Target, the chaperone modulatory protein CbpM from Escherichia coli O1:K1 / APEC: MANVTVTFTITEFCLHTGISEEELNEIVGLGVVEPSEIQETTWVFDDHAAIVVQRAVRLRHELALDWPGIAVALTLMDDIAHLKQENRLLRQRLSRFVAHP

Starting antibody Fv: VH: EVQLVQSGAEVKKPGESLKISCKGSGYSFSMLAVGWVRQMPGKGLEWMGMINLSKSEIRYSPSFQGQVTISADKSITTAYLQWSSLKASDTAMYYCARMRSQNMIYYLDPWGQGTLVTVSS VL: DIVMTQTPLSSPVTLGQPASISCRSSQSYTNFLGARQISWLQQRPGQPPRLLIYKVSYRASGVPDRFSGSGAGTDFTLKISRVEAEDVGVYYCMQFLDGTGTFGGGTKVEIK

The site combined nonpolar helical surface, exposed backbone and acidic side chains. Below, binder residues carry VH or VL, unprefixed residues belong to CbpM, and numbering is sequential along each chain. In CDR-H3, VH S101, VH N103 and VH M104 hydrogen-bonded to the backbone of L30, while VH R100 formed a salt bridge with E34. VH Y27 lay along P35 to E37, and VH M31 rested on W43. CDR-L1 covered V72, T75 and L76, with VL R36 paired to D79. All structures and binding effects described here, however plausible, were computed rather than measured.

The first candidate combined VH Y27->K, VH R98->K, VL R36->M and VL Y58->S, and was predicted to impair binding severely. It could not be placed reliably on the target. Methionine cannot keep the D79 salt bridge and lysine lacks the ring that lay along P35 to E37, so either loss may have contributed.

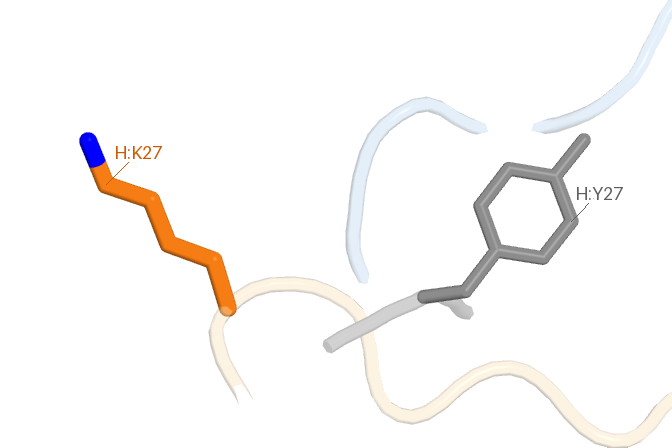
VH Y27->K, with the old binder laid onto the new pose, the old side chain gray and the new orange; target residues, blue in other close-ups, are too distant to be drawn. Here and below, any dashes link polar atoms that lie close in one sampled model; the text counts only contacts that most of the models share.

With VH S101->I and VL Y58->R, predicted affinity increased. The isoleucine traded a hydrogen bond to the L30 backbone for packing against L30 and G31. The tyrosine had only grazed D78 and H82, whereas the arginine formed salt bridges with D78 and D79 and lay against H82. Matching this acidic patch plausibly helped, although the swaps were not tested separately. This candidate became the incumbent.

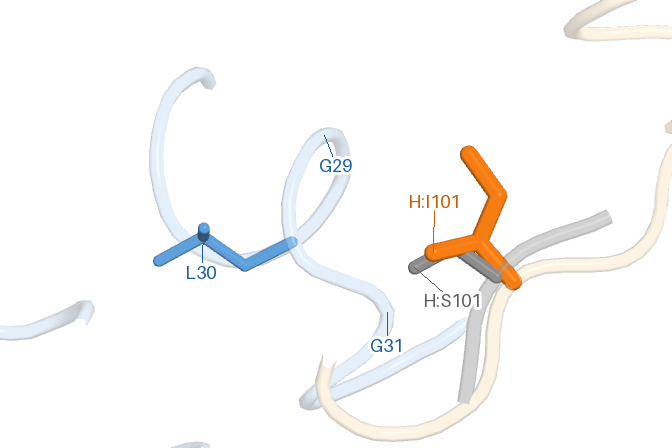
VH S101->I beside G29, L30 and G31.

Pairing VH L32->H with VH S54->F gave a poorer predicted binder. The phenylalanine reached N25, V28, G29 and W43, where serine had only brushed G29, but the histidine scarcely met E34. VL R58 lost its bridge to D79 and CDR-L1 lost packing on V72 and T75, which may have outweighed the new contacts.

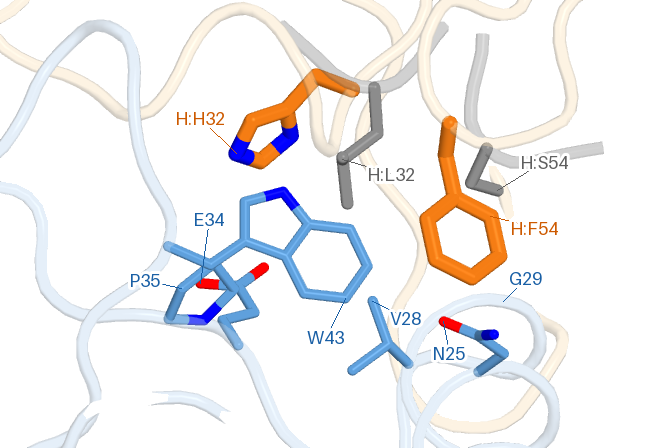
VH S54->F and VH L32->H with N25, V28, G29, E34, P35 and W43.

VH S28->V, VH S54->F and VH M104->L together left predicted affinity about the same, and the incumbent stayed. The valine and phenylalanine both reached W43, and the leucine kept the backbone bond to L30 but gave up P68. CDR-L1 again lost contact with V72 and T75, so gains and losses may have cancelled.

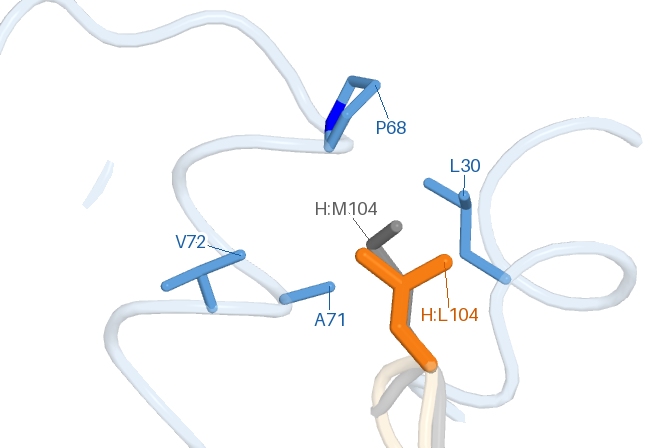
VH M104->L with L30, P68, A71 and V72.

A candidate carrying VH I101->N, VL F32->L, VL V56->L and VL T100->P was expected to bind much like the incumbent and was not kept. The asparagine replaced packing on L30 with hydrogen bonds to the G29 and L30 backbone, apparently a fair exchange. VL L32 held L76 but not V72, and the other two positions made no lasting contact.

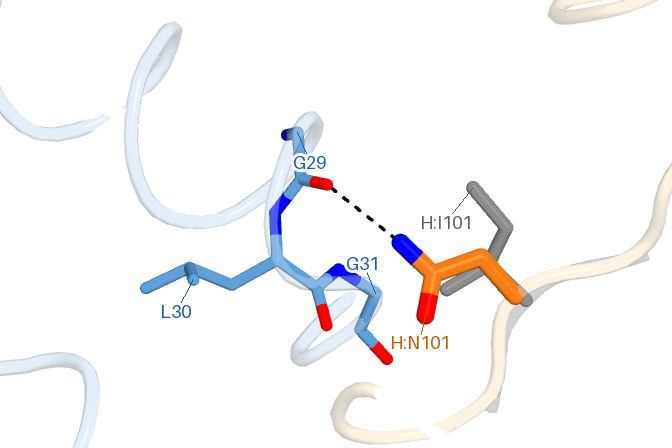
VH I101->N beside G29, L30 and G31.

The combination of VH L32->F, VH S54->F, VH I101->P and VL N31->G was expected to reduce affinity sharply. No dependable pose emerged, so contacts could not explain the result. Proline restricts the backbone and glycine loosens it, and either might have disturbed a binding loop.

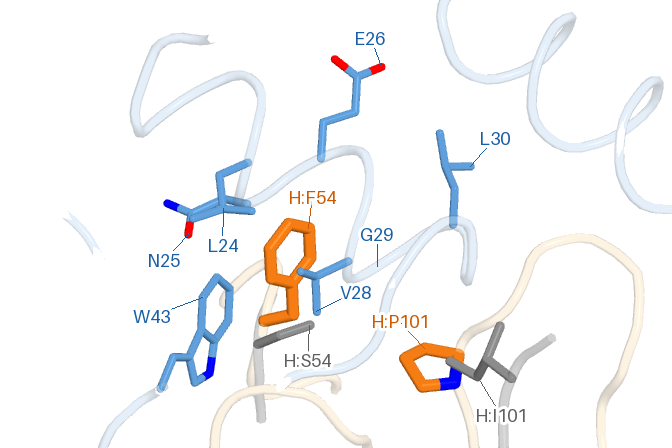
VH S54->F and VH I101->P with L24, N25, E26, V28, G29, L30 and W43.

After VH S28->T and VH M31->V, predicted affinity was essentially unchanged. The threonine bonded to the Q39 backbone and lay against Q39 and E40, where serine had only skimmed E40. VH position 31, by now out of steady contact, remained so, and VL L33 lost T75. Neither swap was retained.

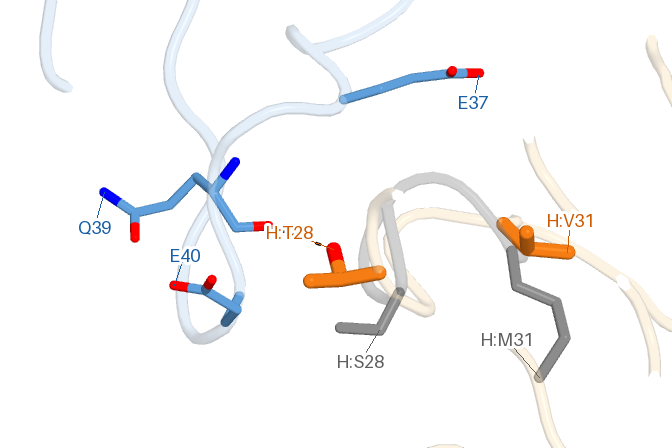
VH S28->T and VH M31->V with E37, Q39 and E40.

VH L32->F, VH N52->D and VL N31->G were jointly predicted to impair binding. The phenylalanine gained contact with E34, while the other two positions stayed clear of the target. The incumbent's salt bridge from VH R98 to E37 disappeared, as did VL L33 packing on V72 and T75. A nonpolar ring against a carboxylate was probably little compensation.

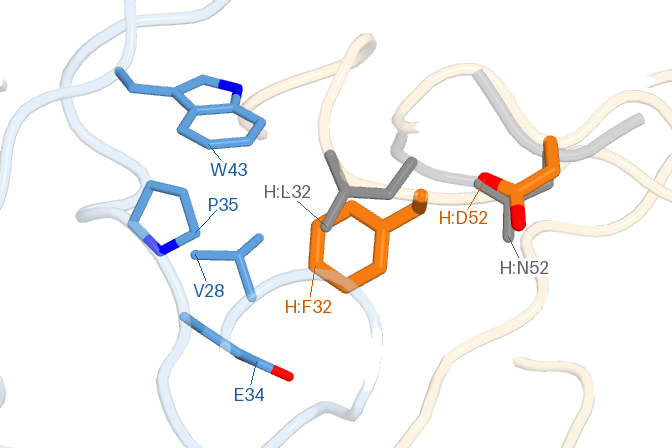
VH L32->F and VH N52->D with V28, E34, P35 and W43.

The candidate with VH M31->V, VH S54->F and VL I38->V was a better predicted binder and became the incumbent. The pose shifted, and the phenylalanine settled among I10, N25, V28, P35, W43 and F45, a largely hydrophobic surface that serine had left uncovered. VH L32 also gained P35 and W43. Neither valine made much contact, but since earlier candidates with this phenylalanine had not improved, the accompanying residues may have determined how well it fitted.

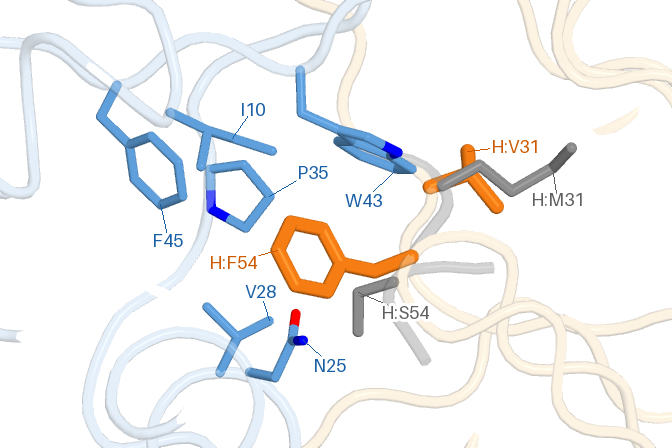
VH S54->F and VH M31->V with I10, N25, V28, P35, W43 and F45, the old binder laid onto the new pose.

Predicted affinity decreased with VH L32->H, VH I101->N and VH M104->L. The histidine gave up P35 and W43 for a glancing contact with E34, the asparagine exchanged packing for hydrogen bonds to the target backbone, and the leucine lost P68. The binder moved and VH F54 left I10 and F45, suggesting that the hydrophobic patch was less well covered.

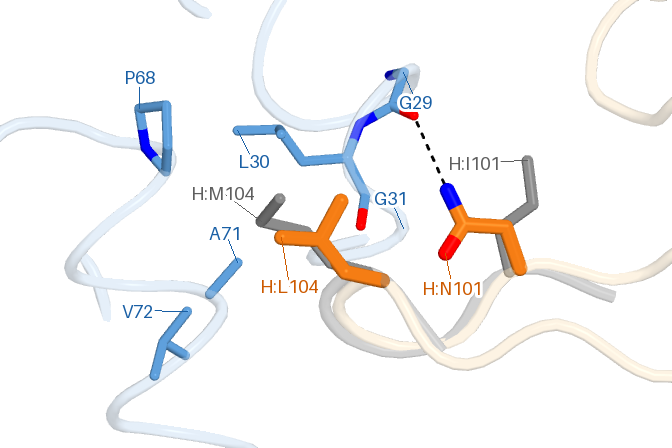
VH M104->L and VH I101->N with G29, L30, G31, P68, A71 and V72.

VH S28->V with VL Y29->L produced a far poorer predicted binder. Neither position had been in steady contact, but the valine now lay along Q39 to T42 in a shifted pose. VH L32 lost P35 and W43, and VH S30 lost its bond to the P35 backbone. Displacement of CDR-H1 may have been the cost, though an indirect effect of the VL swap was also possible.

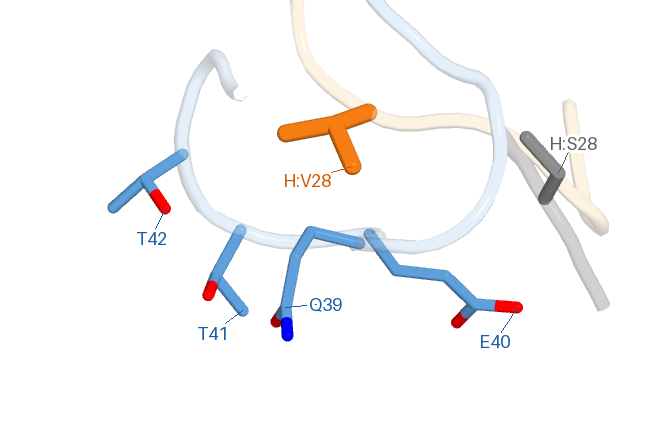
VH S28->V with Q39, E40, T41 and T42, the old binder laid onto the new pose.

The pair VH L32->H and VH M104->L was expected to reduce affinity. Again the pose moved, the histidine hardly reached E34, the leucine lacked P68, and VH F54 withdrew from I10 and F45. The similar decline seen earlier with this pair therefore had not required VH I101->N.

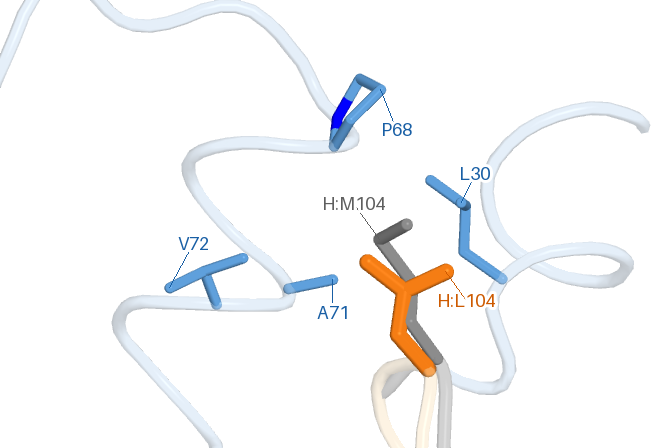
VH M104->L near L30, P68, A71 and V72.

With VH I101->N, VL R36->N and VL F96->N, predicted affinity decreased steeply. VH N101 bonded to the G29 and L30 backbone as before, but the short, neutral VL N36 could not maintain the D79 salt bridge. That loss was a likely contributor. VL position 96 had no steady target contact in either form, although removing its ring could have weakened support for the loops.

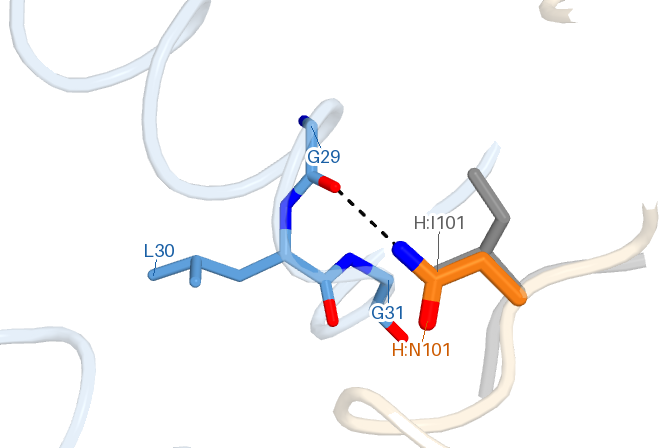
VH I101->N near G29, L30 and G31.

VH S28->V, VH L32->H, VH M104->L and VL V56->L together were predicted to improve binding slightly, and all were kept. The valine brought a previously idle position against P35, S36 and E37, and the histidine, though it left P35 and W43, now hydrogen-bonded to E34. VH V31 covered V28, P35 and W43, while VH F54 lost I10 and F45. VH L104 retained L30 and A71, and VL L56 made no steady contact. Adding the VH 28 and VL 56 swaps thus reversed the effect of the other two, perhaps because the valine positioned CDR-H1 for the histidine's bond.

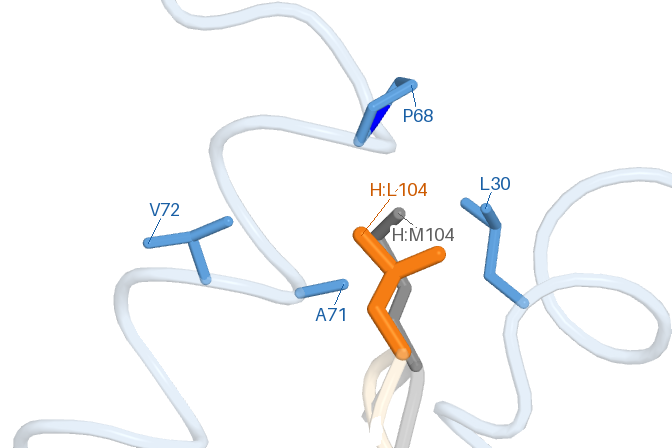
VH M104->L alongside L30, P68, A71 and V72.

This candidate was the best overall and a far better predicted binder than the start, with a modelled interface of moderate confidence. It carried VH S28->V, VH M31->V, VH L32->H, VH S54->F, VH S101->I, VH M104->L, VL I38->V, VL V56->L and VL Y58->R.

Final design: VH: EVQLVQSGAEVKKPGESLKISCKGSGYVFSVHAVGWVRQMPGKGLEWMGMINLFKSEIRYSPSFQGQVTISADKSITTAYLQWSSLKASDTAMYYCARMRIQNLIYYLDPWGQGTLVTVSS VL: DIVMTQTPLSSPVTLGQPASISCRSSQSYTNFLGARQVSWLQQRPGQPPRLLIYKLSRRASGVPDRFSGSGAGTDFTLKISRVEAEDVGVYYCMQFLDGTGTFGGGTKVEIK

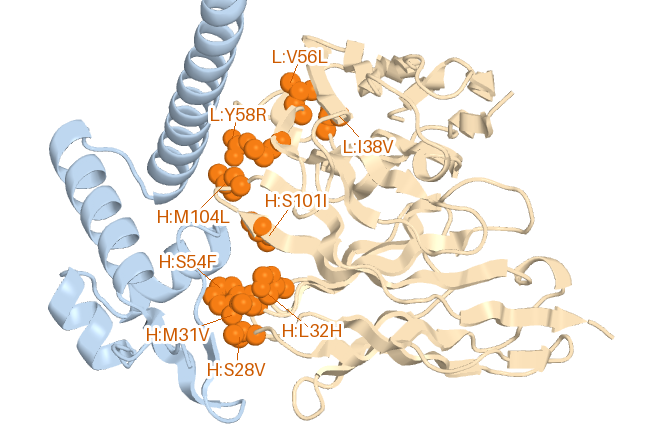
The whole final complex, with the target pale blue, the binder pale orange and side chains that differ from the start as orange spheres.

Overall, the predictions favored positive side chains facing CbpM's acidic residues: VL R36 at D79, VL K55 and VL R58 at D78 and D79, and VH R100 at E34. They also favored nonpolar cover for V28, P35 and W43, supplied by an aromatic ring at VH 54 and valines at VH 28 and VH 31. Between these regions, VH N103 and VH L104 held the backbone around L30 and packed against A71, while VH I105 and VL L33 covered T75. Methionine or leucine served at VH 104, and isoleucine or asparagine appeared acceptable at VH 101.

The predictions argued against combinations that removed the charge at VL 36, put proline at VH 101, or placed a ring at VH 32 without a hydrogen bond to E34. No swap was tested alone, and VH F54, VH V28 and VH H32 each appeared in both better and poorer predicted binders, so they were favored only in suitable combinations.